Q: The target is a MobA/VirD2-like nuclease domain-containing protein from Campylobacterales.

Target sequence: MIIKSMSRKDRSFSNLYDYLTRDSENYSFTKNTYSHSKDKENLINEFIQNSEYLDQARGKNYMYHELLSLEENNLSLERQKEILLDLANKYLNARAKNHLSFGVIHEDKNNIHLHLMISANEVEGQKRIRLSKKEFSLIQKHLENFKNEKFKELSKTKIYQKQKDLSKDKQNEQELKHKRNKKSTKDQIKEDLENSFKKATSRSYLKNHLKNLGYEIYERGQTIGVMYNNKKYRLKTLGIDLEYKHLLNKFLKIEQRRERRGKTRES

Starting nanobody, numbered sequentially: QLQLVESGGGLVQAGGSMRLSCAASGFTKIEEVGWHRQAPGKQRELVAKIAYVFPTLDDSVKGRFTISRDNTKNTVYLQMNSLKVEDTAVYYCAATVPGRGTVAAYWGQGTQVTVSS

The predicted pose of the binder on its target:
Amino acid sequence: MIIKSMSRKDRSFSNLYDYLTRDSENYSFTKNTYSHSKDKENLINEFIQNSEYLDQARGKNYMYHELLSLEENNLSLERQKEILLDLANKYLNARAKNHLSFGVIHEDKNNIHLHLMISANEVEGQKRIRLSKKEFSLIQKHLENFKNEKFKELSKTKIYQKQKDLSKDKQNEQELKHKRNKKSTKDQIKEDLENSFKKATSRSYLKNHLKNLGYEIYERGQTIGVMYNNKKYRLKTLGIDLEYKHLLNKFLKIEQRRERRGKTRES
Amino acid sequence: QLQLVESGGGLVQAGGSMRLSCAASGFTKIEEVGWHRQAPGKQRELVAKIAYVFPTLDDSVKGRFTISRDNTKNTVYLQMNSLKVEDTAVYYCAATVPGRGTVAAYWGQGTQVTVSS
């Protein structure tokens, strides 16, 4: 099971919600909220009002954006969804039992991902999520054990991989894939930016999408990059500066078409 | 025709237990389903809801009430223990369905729960 966690130091709940719900047919849910997952206005107001229980949260997190996914498998998307939701319930009970949570399932052709928006403070209180690295590691171990015991089809997948280790070429491929999964921070940033560039339809969309992944675009003279965890990463150093320039030109052409039409197709 | 039918309400003494059932018929997919209650002269309030496996309970009933869902029967249960006179209300089942845009909520007719001292 793969877990990625990104914190937010602002109250951009509405922006994260819009990002997570960009496909309105995605399955969504809430935990510990009175508002329904599809009632954006009331749900976002509930998150905002709850965040006001924090006194002076300068430099402190207001929420977490978390991504949960299963390791590579051959299960149907529906079965993966069932497993992932059961694991997410156990995870939230251990990490954020008394916190507001909003979740959305995103489906790809072969994979599913669960996105979570989690309040940093408890419901109607000031207590923050505070898990040591050791405690978080214990939660991950417990989730892995629960997965293997309850969802034996994933345990059998591990057994079949031992049989595939009879070939040296296949062992080398698995080791290479394992090394790729331990990507450097730069490699992860590059991959996230490339995927974001493919999806972006406007500068506003791109900026919000990257912020949802924990990136903030900066421009300093002719230098363009992203801020991540208080470190700067130049697009040129990442090798994607030309892709960004092409994307900006694409946005300009789209804006020019919309101005010539004088109306929106969405009305 | 989409229907929610509550059952299991009635009269119970304080400290007692009761189980409400909500049978959903005609629904192919339900996002959230749960229980609301309305006491005389009060606004309708959420008691408990469940989205897939994720329950939410109002603070006034935590530790006393449990919500569960049987997906094979399309039925939602509210187990109410350690009942108090303050729990006296009409209990309504409510469900929402996946869709685009505005959330559509469906309501049952309600079942009376009366807790006597």

A: Every structure and outcome discussed here is computed rather than measured.

Q: What does E31L, in the binder's CDR1, do?

A: It is predicted to be damaging. Binder Glu31 lies lightly against a mostly polar patch that includes target Asn26, Ser28 and Lys38. With leucine, the nanobody cannot be placed reliably, perhaps because a hydrophobic side chain suits these neighbours poorly. The starting design remains the parent.

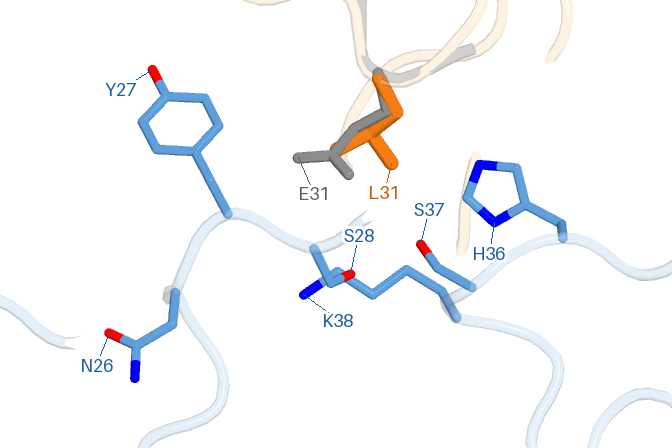
E31L is shown with the old side chain gray, the new one orange, and target Asn26, Tyr27, Ser28, His36, Ser37 and Lys38 blue. Dashes in these pictures mark polar contacts in a single prediction; only those that persist from model to model count as bonds in the text.

Q: And E32H, next door?

A: This mutation is also predicted to be damaging. Binder Glu32 hydrogen-bonds to target Thr30 and rests against target His36. The variant has no dependable pose, so one can only infer that a histidine ring cannot reproduce the carboxylate's bonding geometry.

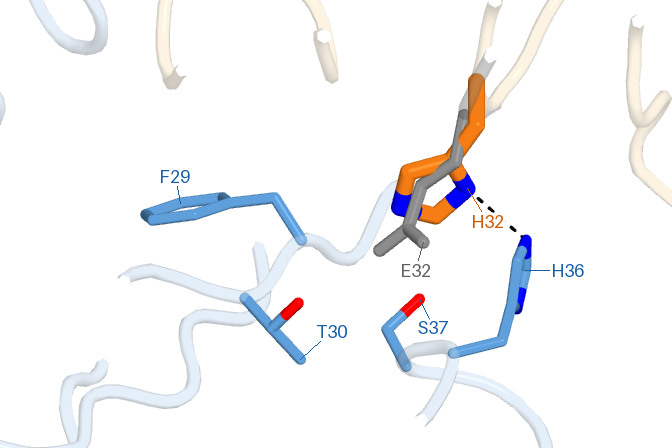
E32H is shown with target Phe29, Thr30, His36 and Ser37.

Q: What about K49N in CDR2 with V103Q in CDR3?

A: The pair is predicted to be damaging. Binder Lys49 hydrogen-bonds to target Thr30 and the backbone of target Thr33 and Ser35, while binder Val103 touches target His36. The variant's placement is uncertain. Asparagine may be too short to replace lysine, but the two effects cannot be separated.

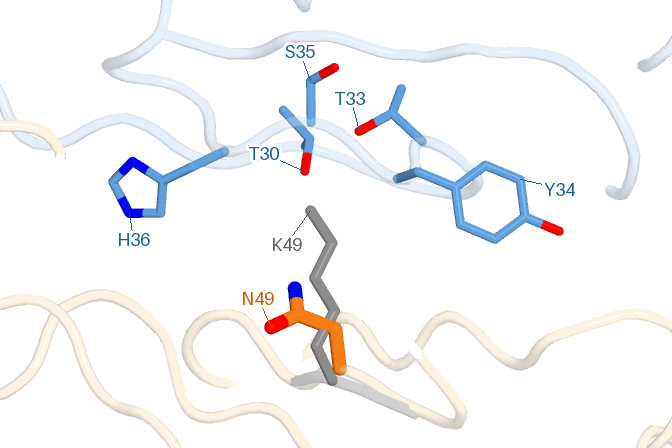
K49N is overlaid on the parent's pose beside target Thr30 and Thr33 through His36.

Q: How does A105L, in CDR3, fare?

A: It is predicted to be advantageous, and becomes the parent. Binder Ala105 has no consistent contact, whereas leucine reaches target His36. Binder Glu32 also gains hydrogen bonds to that histidine and the backbone of target Thr30 and Ser37, and binder Asp59 no longer sits near the like-charged target Glu124. Binder Val103 loses target His36, and binder Phe54 loses target Leu92. The longer side chain plausibly improves the fit around the histidine ring.

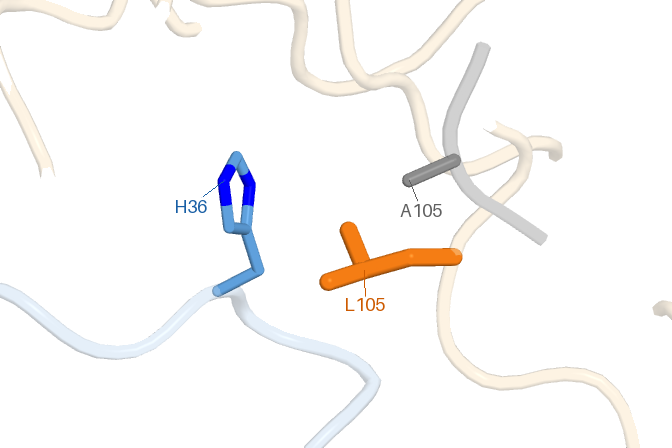
A105L is shown with target His36.

Q: What happens with T96V, in the same loop?

A: The change is predicted to be damaging. Binder Thr96 packs against target His36 and Lys38, but valine only grazes the histidine. The pose moves, and despite some new contacts, binder Glu31 loses its salt bridge to target Lys38. Since valine is about threonine's size, the hydroxyl probably matters in this polar setting.

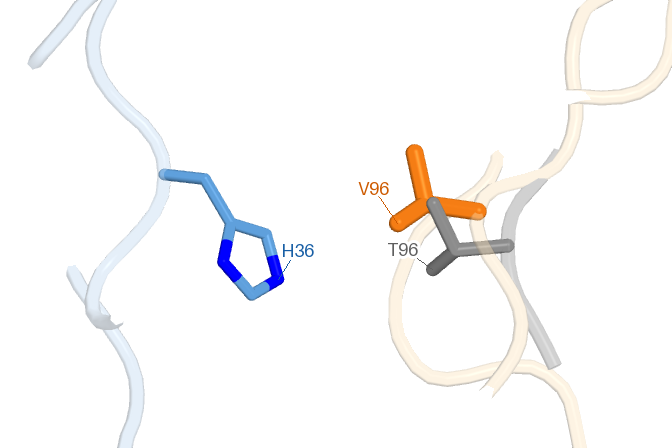
T96V is shown with target His36, the parent overlaid on the new pose.

Q: And P98K with L105A, both in CDR3?

A: Together they are predicted to be damaging. Binder Pro98 brushes target Lys38 and binder Leu105 packs against target His36; neither replacement holds a contact. In the altered pose, the Glu31 salt bridge and some Glu32 hydrogen bonds from the binder disappear. Undoing A105L is a likely contributor, though lysine may add its own cost.

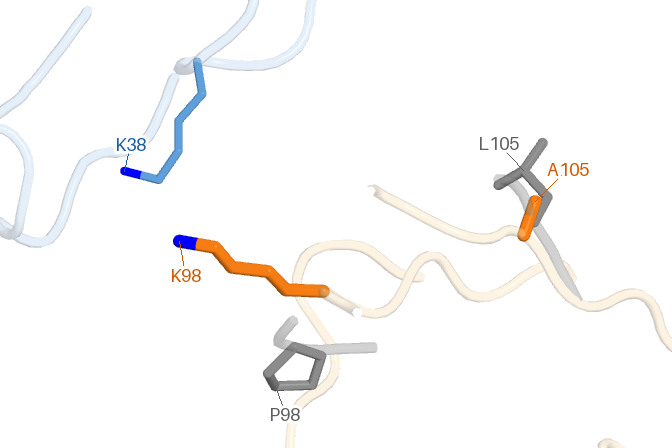
P98K and L105A are shown with target Lys38, the parent overlaid on the new pose.

Q: What does E31L do now that the parent carries Leu105?

A: Here it is predicted to be severely damaging. In this parent, binder Glu31 packs against target Tyr27, hydrogen-bonds to the backbone of target Ser28 and pairs with target Lys38. Leucine can supply neither polar interaction, and no convincing pose emerges. The larger penalty may reflect how much more the glutamate now does.

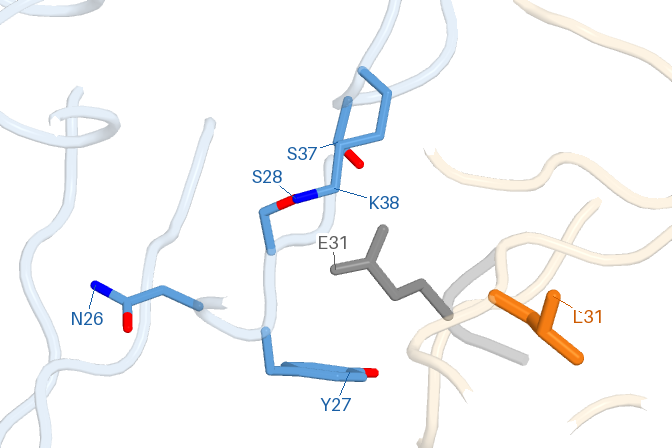
E31L is shown with target Asn26, Tyr27, Ser28, Ser37 and Lys38.

Q: What about G99E, in CDR3?

A: It is predicted to be tolerated, faring about the same, and is not carried forward. Binder Gly99 skims target Glu25, Asn26 and Lys38, while glutamate finds no lasting partner. As the pose shifts, binder Lys49 gains contacts with target Tyr34 and binder Glu32 loses hydrogen bonds to target Thr30. Such gains and losses may cancel.

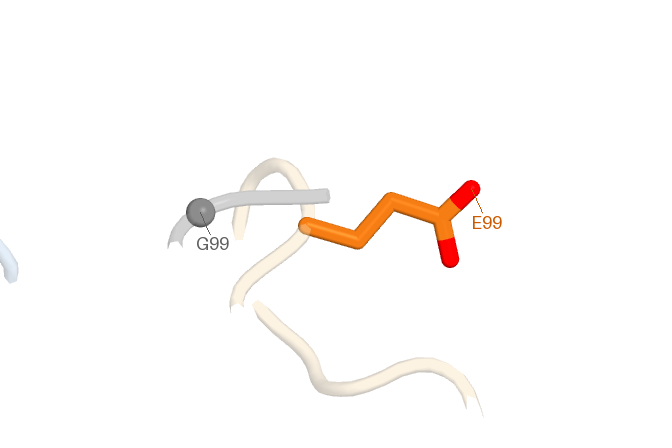
G99E is shown with the parent overlaid on the new pose and no target residue close enough to draw.

Q: And V103A, further along CDR3?

A: This variant is predicted to be advantageous. Neither valine nor alanine touches the target consistently here, so the contacts do not explain the gain. The parent now carries V103A and A105L.

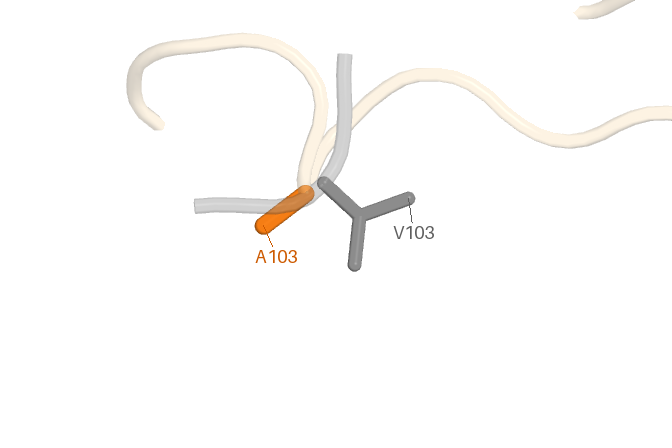
V103A is shown with no target residue close enough to draw.

Q: How does P98L compare with that parent?

A: It is predicted to be strongly damaging. Binder Pro98 makes only glancing contact with target Ser24, Glu25 and Lys38, yet leucine leaves the binding arrangement unresolved. Proline restricts the backbone, so its role may be to shape CDR3, which would also fit the variant containing P98K.

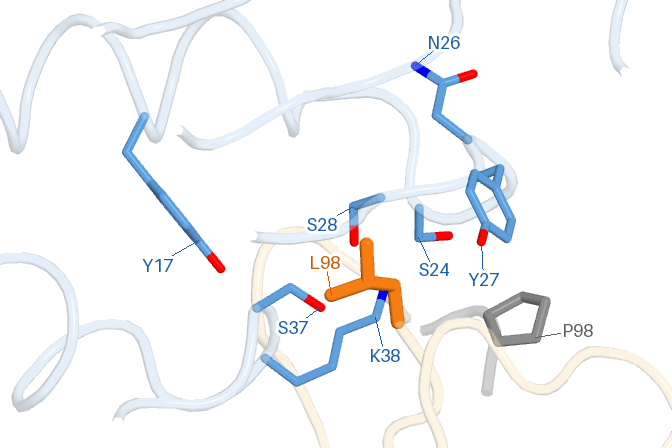
P98L is overlaid on the parent's pose near target residues including Tyr17, Ser24, Tyr27 and Lys38.

Q: What comes of V53L with L57Y, both in CDR2?

A: The combination is predicted to be advantageous, and both mutations join the parent. Binder Leu53 packs against target Asn89, as valine does, while binder position 57 has no regular contact before or after. Nearby, binder Tyr52 gains a hydrogen bond to the backbone of target Glu82 and packing against target Asp86, although binder Asp58 loses its bond to target Tyr34. CDR2 may sit better against the target's helix, but neither mutation can be credited alone.

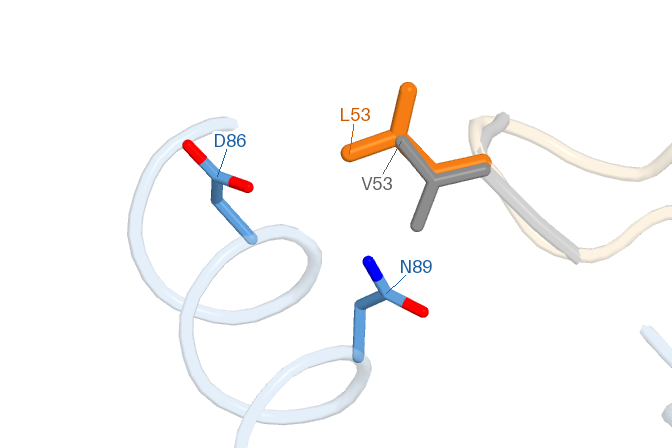
V53L is shown with target Asp86 and Asn89, the earlier binder overlaid on the new pose.

Q: What does K49S do?

A: This mutation is predicted to be severely damaging. Binder Lys49 now hydrogen-bonds to the side chains of target Thr30 and Thr33 and the backbone of target Thr33 and Ser35, and lies against target His36. Serine yields no reliable pose. Like asparagine, it is polar but shorter and uncharged, suggesting that reach, charge or both matter.

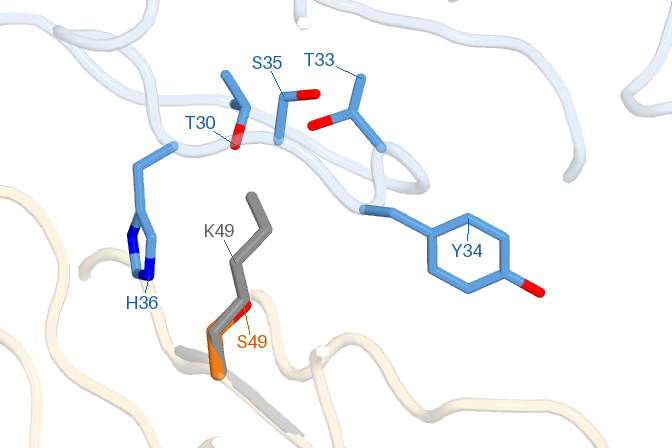
K49S is overlaid on the parent's pose beside target Thr30 and Thr33 through His36.

Q: And E32L, back in CDR1?

A: It too is predicted to be strongly damaging. Binder Glu32 packs against target Phe29 and Thr30 and hydrogen-bonds to target Thr30, His36 and the Ser37 backbone. Leucine cannot form those side-chain bonds, and the complex becomes poorly defined. With E32H, this points to a need for the carboxylate.

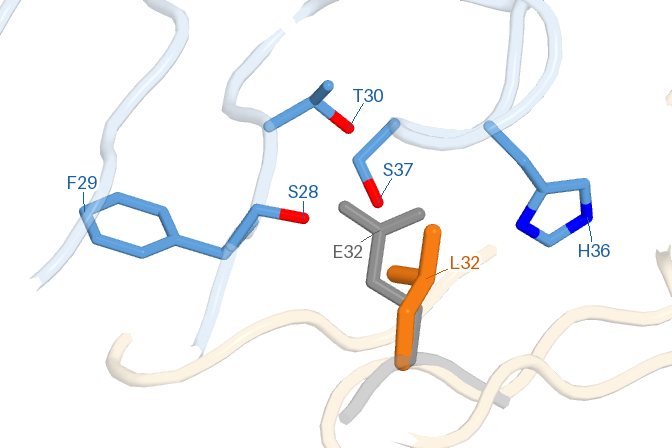
E32L is overlaid on the parent's pose beside target Ser28, Phe29, Thr30, His36 and Ser37.

Q: What about T56W in CDR2 with Y106W in CDR3?

A: The pair is predicted to be damaging. Binder Trp56 spreads across target Asn32, Thr33 and Tyr34 but lacks threonine's hydrogen bond to the Asn32 backbone. Binder position 106 has no stable contact either way. Binder Lys29 gains a salt bridge to target Glu78, while binder Leu53 and Phe54 lose packing against target Asn89 and Ala88, respectively. Added bulk may unsettle CDR2, though neither mutation is isolated.

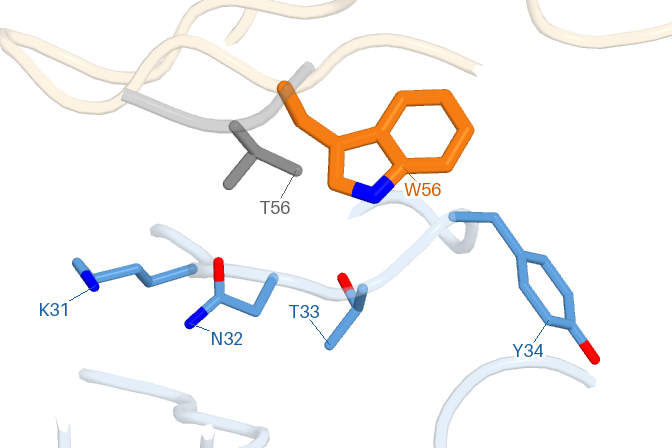
T56W is shown with target Lys31, Asn32, Thr33 and Tyr34.

Q: And A51M in CDR2 with G101D in CDR3?

A: This variant is predicted to be severely damaging. Binder Ala51 sits against target Phe29, and binder Gly101 just reaches target Lys38. With both replaced, no trustworthy pose remains. Methionine might crowd the phenylalanine, or aspartate might distort the loop.

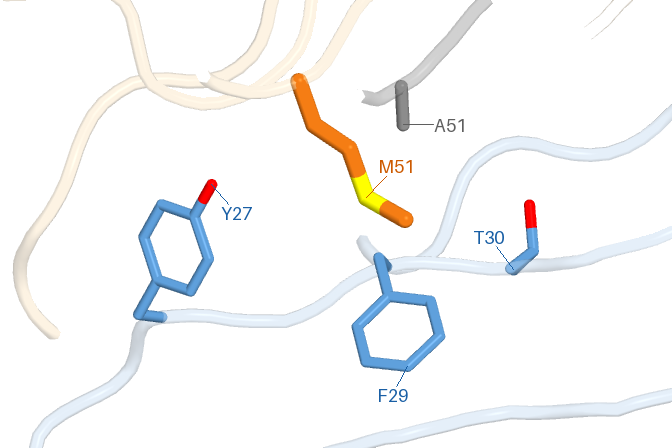
A51M is shown with target Tyr27, Phe29 and Thr30.

Q: Which design comes out best overall?

A: The one carrying V53L, L57Y, V103A and A105L. Together these are predicted to be strongly advantageous over the start, with moderate confidence in the modelled interface.

Final sequence: QLQLVESGGGLVQAGGSMRLSCAASGFTKIEEVGWHRQAPGKQRELVAKIAYLFPTYDDSVKGRFTISRDNTKNTVYLQMNSLKVEDTAVYYCAATVPGRGTAALYWGQGTQVTVSS

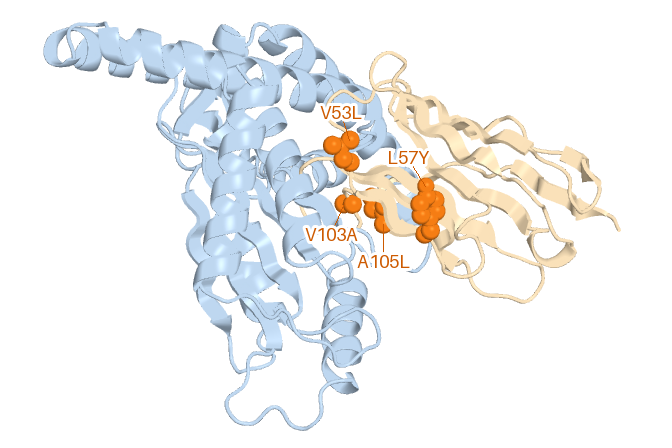
The final complex is shown with the target pale blue, the binder pale orange and the mutated side chains as orange spheres.

Q: What does this target want from a binder?

A: The predictions favor a polar network along target Tyr27 through Lys38. On the binder, that means acidic Glu31 for target Lys38, Glu32 for target Thr30 and His36, and long, positive Lys49 for target Thr30, Thr33 and Ser35. They also favor binder Leu105 and hydroxyl-bearing Thr96 against target His36.

In the final model, small Ala51 and aromatic Phe54 of the binder meet target Phe29, binder Thr56 bonds to target Asn32, and binder Tyr52, Leu53 and Phe54 cover the target helix from Glu82 to Leu92. In CDR3, Pro98 and Ala103 are preferred, possibly for loop shape.

The predictions argue against hydrophobic replacements at binder positions 31, 32 and 96, shortening Lys49 or replacing Pro98. Extra bulk at binder positions 51 and 56 is also suspect, though that rests only on paired mutations.